The target is a 2Fe-2S family ferredoxin from Leptospira.

Target sequence: MYYKKHVFVCDNVREEGERPSCGRAGSALLIAHMKKRLKELGLKDRIRIQRAGCLDRCELGPVQVSYPEGLWFSIKTEADAEAFIRNYIVSENLDSIADLLLTEEN

Starting minibinder sequence: GSVEEEIDRKQDEFMIKTMKKYGLAKAMRKENLKGMKNFIKGMKKEIKKQKLEYVREDAESFIAFLEEHIERKEQ

All structures and binding effects described here are computed predictions, not measurements.

Trial 1 makes the swaps D12Y and E60K in the starting binder. Its Asp12, on helix 1, forms salt bridges with target Arg48 and Arg51, while its Glu60 has no steady partner. The variant's engagement with the target likely intensifies, and it becomes the current lead. Tyr12 rests against target Arg51 and Lys60 makes no lasting contact, so the contacts do not readily explain the gain.

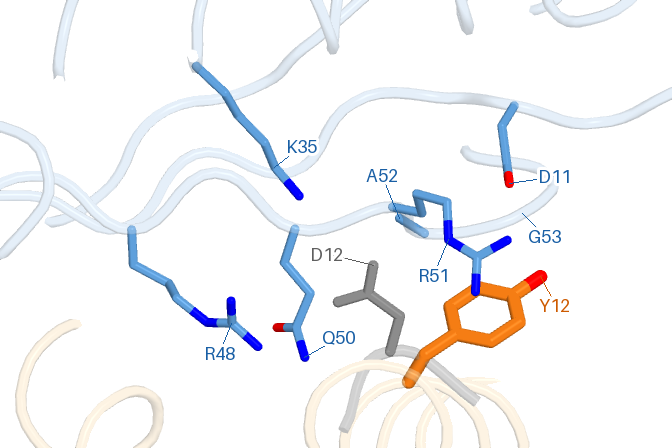
D12Y, with the old side chain in gray, the new one in orange and target residues including Arg48 and Arg51 in blue. These views use one predicted model apiece and draw its polar contacts as dashes; the description keeps to bonds found in a majority of the models.

Trial 2 combines Y12D, E13D and H69Y. Binder Tyr12 touches target Arg51, Glu13 is free, and His69 on helix 4 meets target Tyr67 and Pro68. Judged against the current lead, the set confers improved predicted binding and is carried forward. Asp12 pairs with target Lys35, Arg48 and Arg51, Asp13 also reaches Arg51, and Tyr69 covers Tyr67 and Pro68. Acids plausibly suit this basic patch, though no single swap can take the credit.

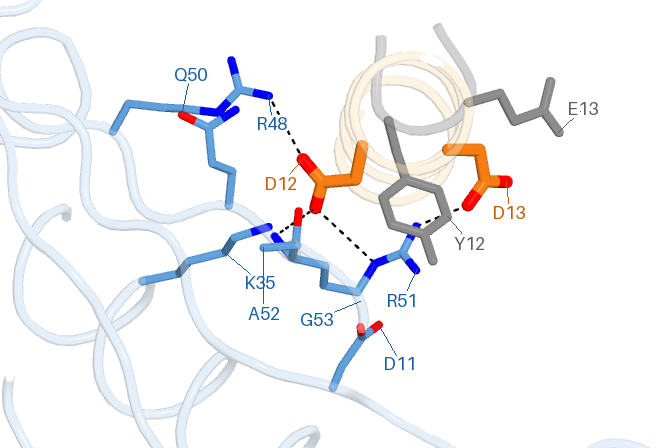
Y12D and E13D beside target Lys35, Arg48 and Arg51.

Trial 3 tries E4Q, M28E and Y69D. Binder Glu4 pairs with target Lys39, Met28 on helix 2 lies against target Phe8 and Tyr67, and Tyr69 covers Tyr67 and Pro68. Basically, the swaps push predicted binding far downward. Gln4 loses the salt bridge, Glu28 leaves Phe8, and Asp69 retains only Pro68. Placing charges against a largely nonpolar surface is a likely cost.

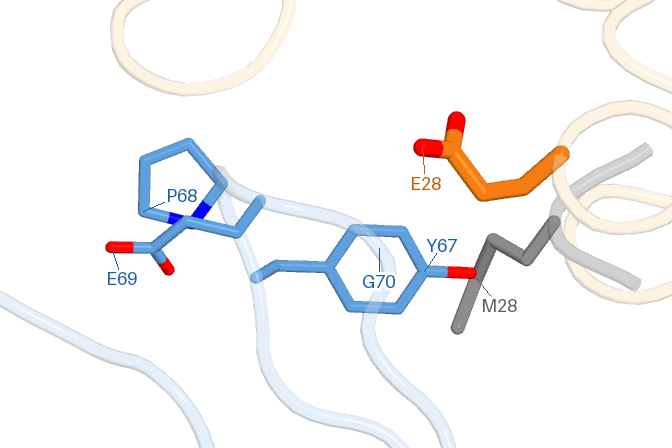
M28E near target Tyr67 and Gly70, with the old binder laid onto the new pose.

Trial 4 is M15Q, at a helix 1 methionine that sits on target Phe8. Introducing it into the binder lowers its predicted affinity. Gln15 hydrogen-bonds to target Gln50 but leaves Phe8, suggesting that a polar amide is a poor neighbor for that ring.

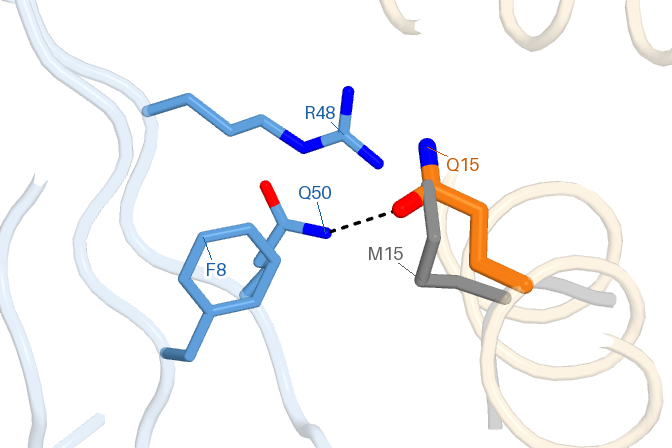
M15Q with target Phe8, Arg48 and Gln50.

Trial 5 groups R29S, S61D and Y69N. Binder Arg29 pairs with target Asp56, Ser61 contacts target Met1 and Tyr2, and Tyr69 lies on target Tyr67 and Pro68. If these swaps are applied, binding is expected to go down sharply. Ser29 touches only target Trp72, Asp61 loses a hydrogen bond to the Met1 backbone, and Asn69 keeps both neighbors. The lost polar bonds and the missing ring may each contribute.

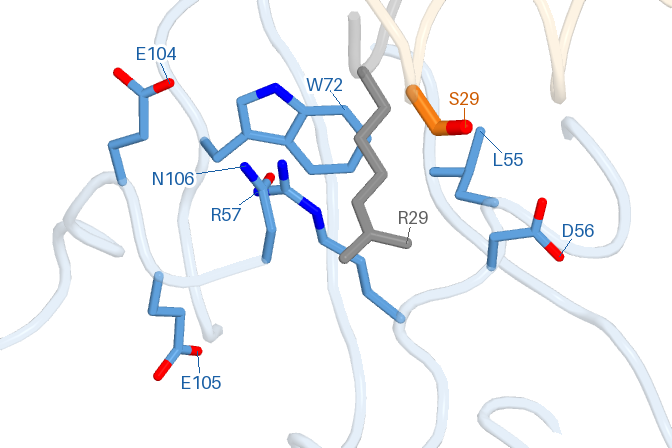
R29S near target Asp56, Arg57 and Trp72.

Trial 6 makes F65L on helix 4, where the phenylalanine contacts target His6, Tyr67 and Pro68. The F65L variant's engagement likely intensifies, making it the current lead. Leu65 keeps those partners and adds target Lys4 and Lys5, while binder Ser61 bonds to the backbone of target Tyr3 and binder Phe62 reaches Tyr67. Removing the bulky ring may let the helix settle more comfortably.

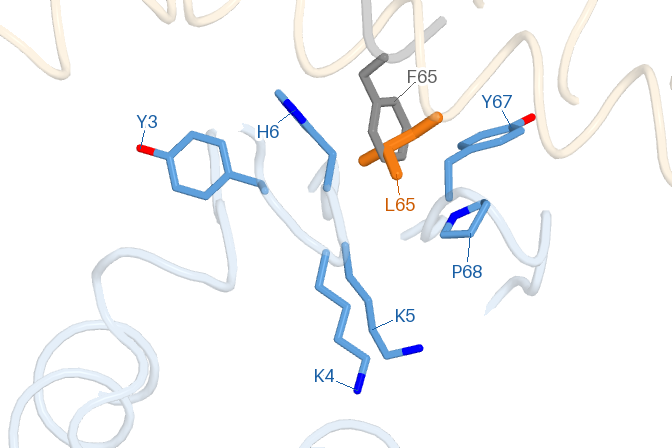
F65L among target Lys4, Lys5, His6, Tyr67 and Pro68.

Trial 7, Y69F, removes the hydroxyl from a binder ring that now spans target Tyr67, Pro68, Glu69 and Gly70. Judged against the current lead, it confers essentially no change in predicted binding and is not kept. Phe69 covers the same stretch, so the hydroxyl seems dispensable.

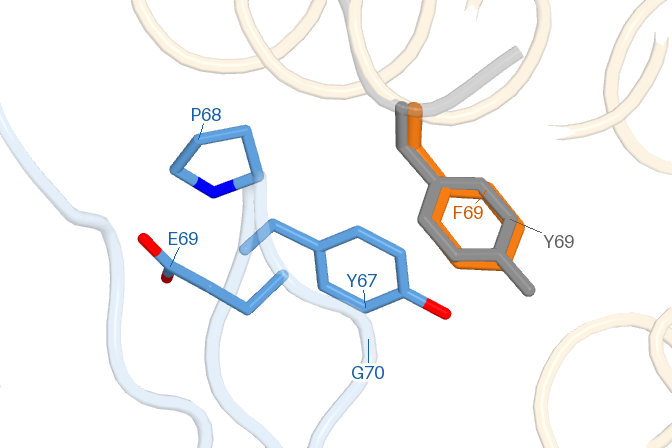
Y69F against target Tyr67 through Gly70.

Trial 8 combines K44E, D58E and R72M. Binder Lys44 has no steady contact, Asp58 pairs with target Arg48, and Arg72 grazes target Pro68 and Glu69. Basically, the swaps push predicted binding nowhere. Glu58 preserves the salt bridge, Met72 leans on Pro68, and Glu44 stays free. Either acid appears able to reach Arg48.

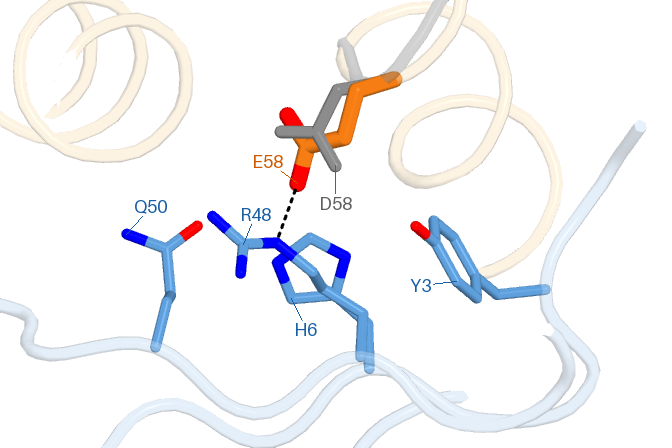
D58E near target Arg48 and Gln50.

Trial 9 brings together D12E, Y69H and R72M. Binder Asp12 bridges target Arg48 and Arg51, while Tyr69 covers the target's Pro68 loop and Arg72 skims it. Introducing the swaps keeps predicted affinity about level. Glu12 pairs with target Lys35 and Arg51, His69 bonds to the Pro68 backbone, and Met72 touches that proline. Retaining an acid and a flat ring probably preserves the fit.

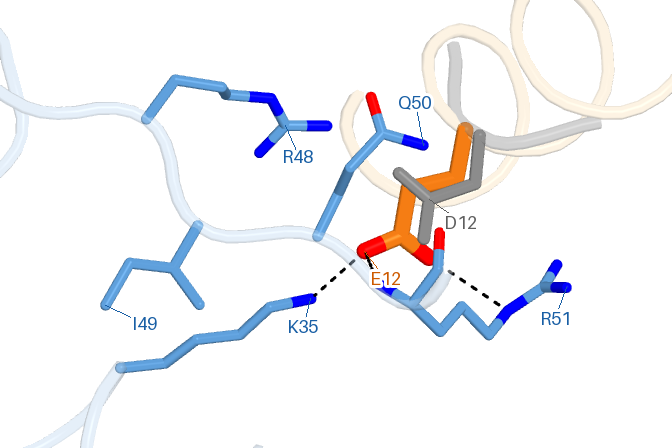
D12E with target Lys35, Arg48 and Arg51.

Trial 10 tests M43L, Y69F and R72M. Binder Met43, on helix 3, has no stable target partner, Tyr69 lies along the target's Pro68 loop, and Arg72 brushes it. If the swaps are applied, binding is expected to stay flat. Leu43 remains out of contact, Phe69 matches the tyrosine's packing, and Met72 meets Pro68 with no apparent benefit.

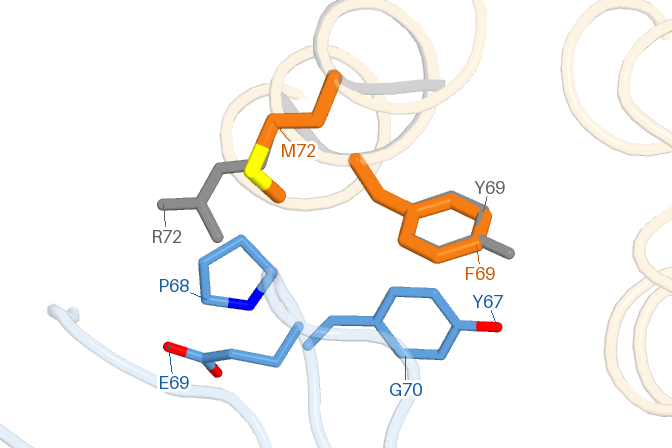
Y69F and R72M beside target Tyr67 through Gly70.

Trial 11 is E4D, shortening a binder glutamate that pairs with target Lys44. The variant's engagement likely remains steady. Asp4 hardly reaches the lysine, which suggests that this salt bridge contributes little.

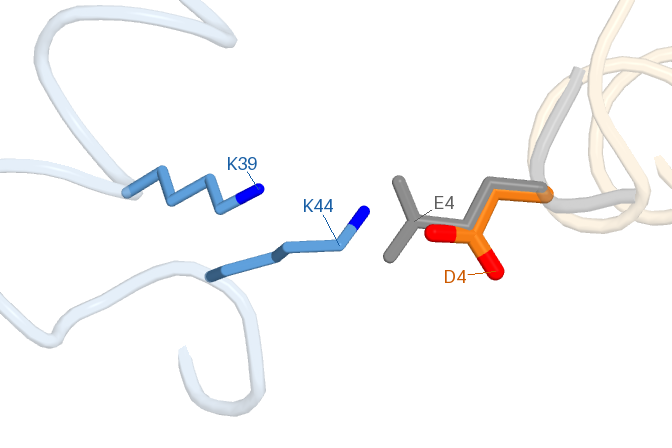
E4D near target Lys39 and Lys44.

Trial 12 applies Q11E, D13E and R29Y. Binder Gln11 grazes target Arg48, Asp13 pairs with target Arg51, and Arg29 pairs with target Asp56 while close to the like-charged Arg57. Judged against the current lead, the set confers no real change in modelled binding. Glu11 gains a salt bridge to Arg48, binder positions 12 and 13 lose theirs to Arg51, and Tyr29 lies against target Asp56, Arg57 and Trp72. Gains and losses may cancel.

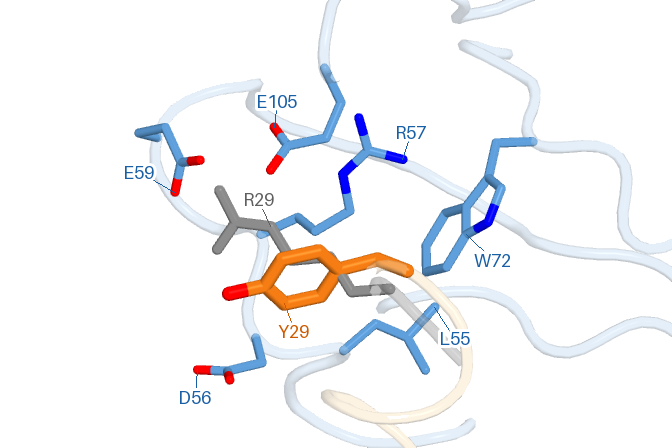
R29Y with target Asp56, Arg57 and Trp72.

Trial 13 makes Y69I, replacing the binder ring that spans target Tyr67 through Gly70. Basically, this pushes predicted binding steeply downward. Ile69 contacts only Tyr67 and Pro68, and binder Ser61 and Phe62 lose their holds on target Tyr3 and Tyr67. Histidine is tolerated with similarly short reach, so the likely problem is a branched side chain where a flat ring fits.

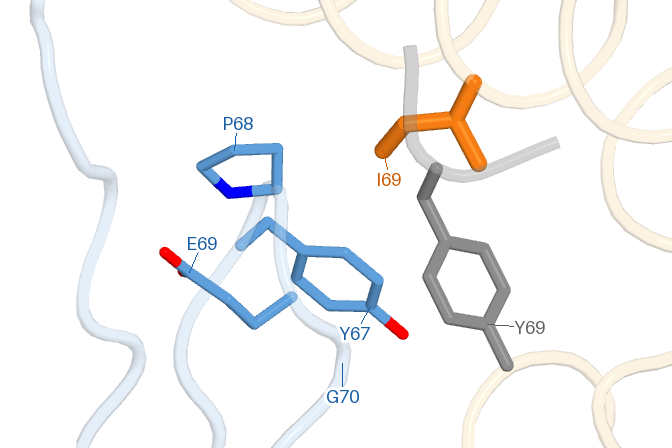
Y69I against target Tyr67 through Gly70.

Trial 14 joins Q11R, M15R and Y69F. Binder Gln11 brushes target Arg48, Met15 rests on target Phe8 and Gln50, and Tyr69 covers the target's Pro68 loop. Introducing the swaps greatly lowers predicted affinity. Both arginines find hydrogen bonds but sit close to Arg48, while Phe69 keeps the loop contacts. Since Y69F alone is neutral, the arginines are the likely cause, probably through charge repulsion.

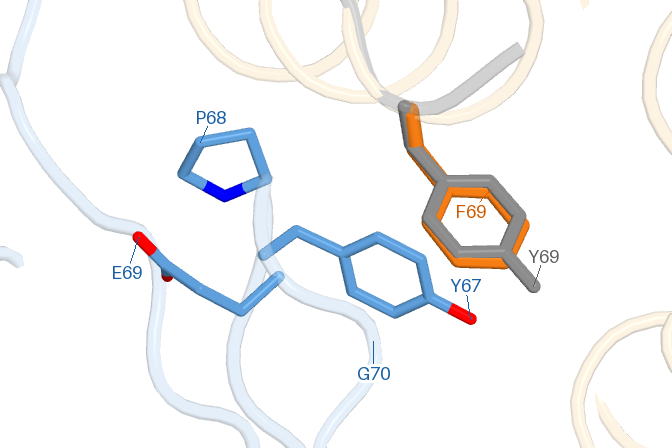
Y69F beside target Tyr67, Pro68, Glu69 and Gly70.

Trial 15 uses D12E, E68M and Y69H. Binder Asp12 bridges target Arg48 and Arg51, and Glu68 and Tyr69 both touch target Pro68. If these swaps are applied, binding is predicted to stay flat. Glu12 pairs with target Lys35 and Arg51, Met68 stays on Pro68, and His69 bonds to its backbone. Position 68 seems not to need its charge.

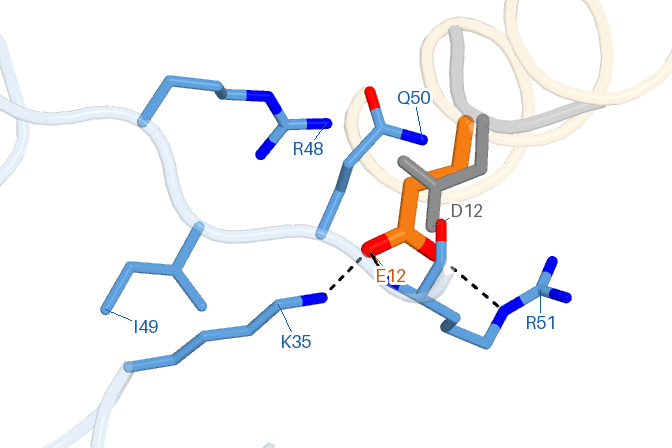
D12E among target Lys35, Arg48, Gln50 and Arg51.

Trial 16 pairs D13E with E57A. Binder Asp13 forms a salt bridge with target Arg51, and Glu57 has no regular partner. The variant's engagement likely remains steady. Ala57 stays free, Glu13 scarcely meets Arg51, and binder Asp12 also loses its bridge there, so pairing with this arginine appears optional.

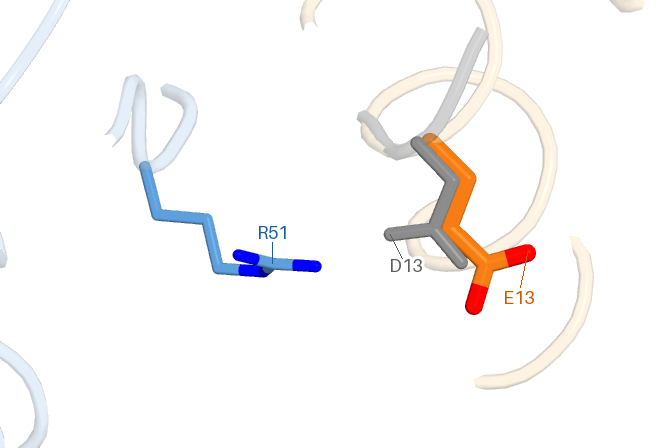
D13E beside target Arg51.

Trial 17 combines A25M and F62T. Binder Ala25 sits against target Leu55, and Phe62 against target His6, Phe8 and Tyr67. Judged against the current lead, the pair confers diminished predicted binding. Met25 only skims target Cys54 and Leu55, while Thr62 hydrogen-bonds to His6 but leaves Phe8 and Tyr67. Lost aromatic packing is a plausible cause, though extra bulk at position 25 may also matter.

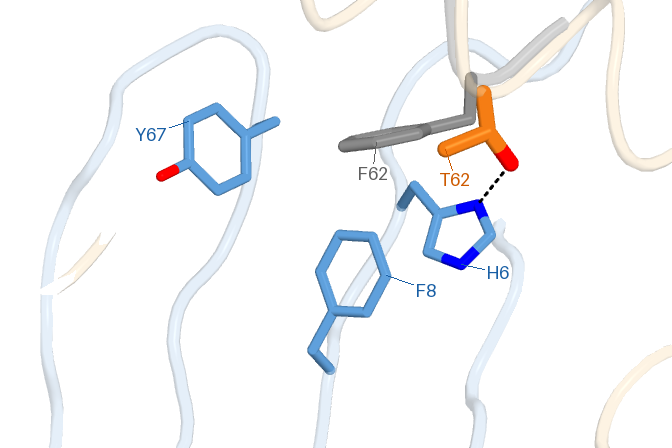
F62T with target His6, Phe8 and Tyr67.

Trial 18 makes E4V, M15A and L65A. Binder Glu4 pairs with target Lys44, Met15 touches target Phe8 and Gln50, and Leu65 contacts target Lys4 through His6, Tyr67 and Pro68. Basically, the swaps push predicted binding nowhere. Val4 and Ala15 just graze Lys44 and Gln50, and Ala65 keeps only Tyr67. Binder Met28 and Met36 gain contact with Phe8 and Tyr67 respectively, which may compensate.

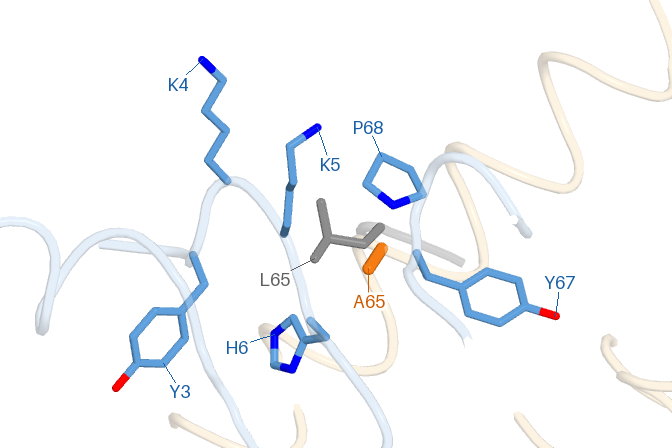
L65A near target His6, Tyr67 and Pro68.

The best design overall is the lead from trial 6. It carries E13D, E60K, F65L and H69Y and is predicted to bind far better than the start, with a confidently modelled interface.

Final sequence: GSVEEEIDRKQDDFMIKTMKKYGLAKAMRKENLKGMKNFIKGMKKEIKKQKLEYVREDAKSFIALLEEYIERKEQ

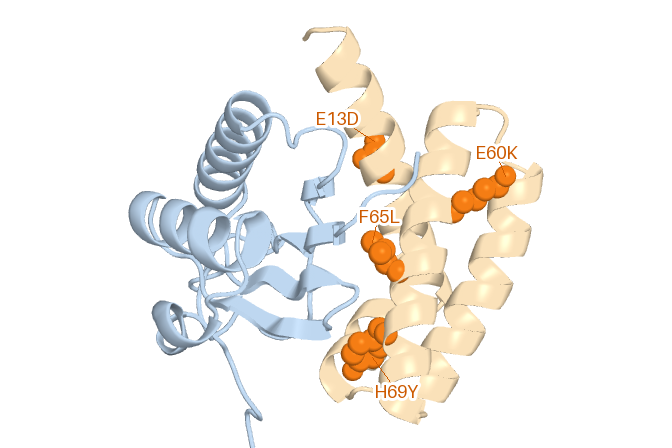
The final complex, with the target in pale blue, the binder in pale orange and side chains that differ from the start as orange spheres.

The predictions favor a binder whose helix 4 covers target His6, Phe8, Tyr67 and the Pro68 loop. Binder position 69 wants a flat ring: tyrosine, phenylalanine and histidine all serve, whereas isoleucine fares far worse, as do combinations containing aspartate or asparagine. Position 65 prefers leucine to phenylalanine and tolerates alanine in combination, so avoiding bulk seems to matter more than adding contacts. Binder Phe62 and Met28 are worth keeping, although neither is tested alone. Position 15, beside target Phe8, is best left nonpolar, even if small.

Facing target Lys35, Arg48 and Arg51, the best design carries acids at binder positions 8, 12, 13 and 58, though several individual salt bridges appear dispensable. The predictions argue against adding positive charge near target Arg48 and against placing polar or charged side chains on the surface around target Phe8.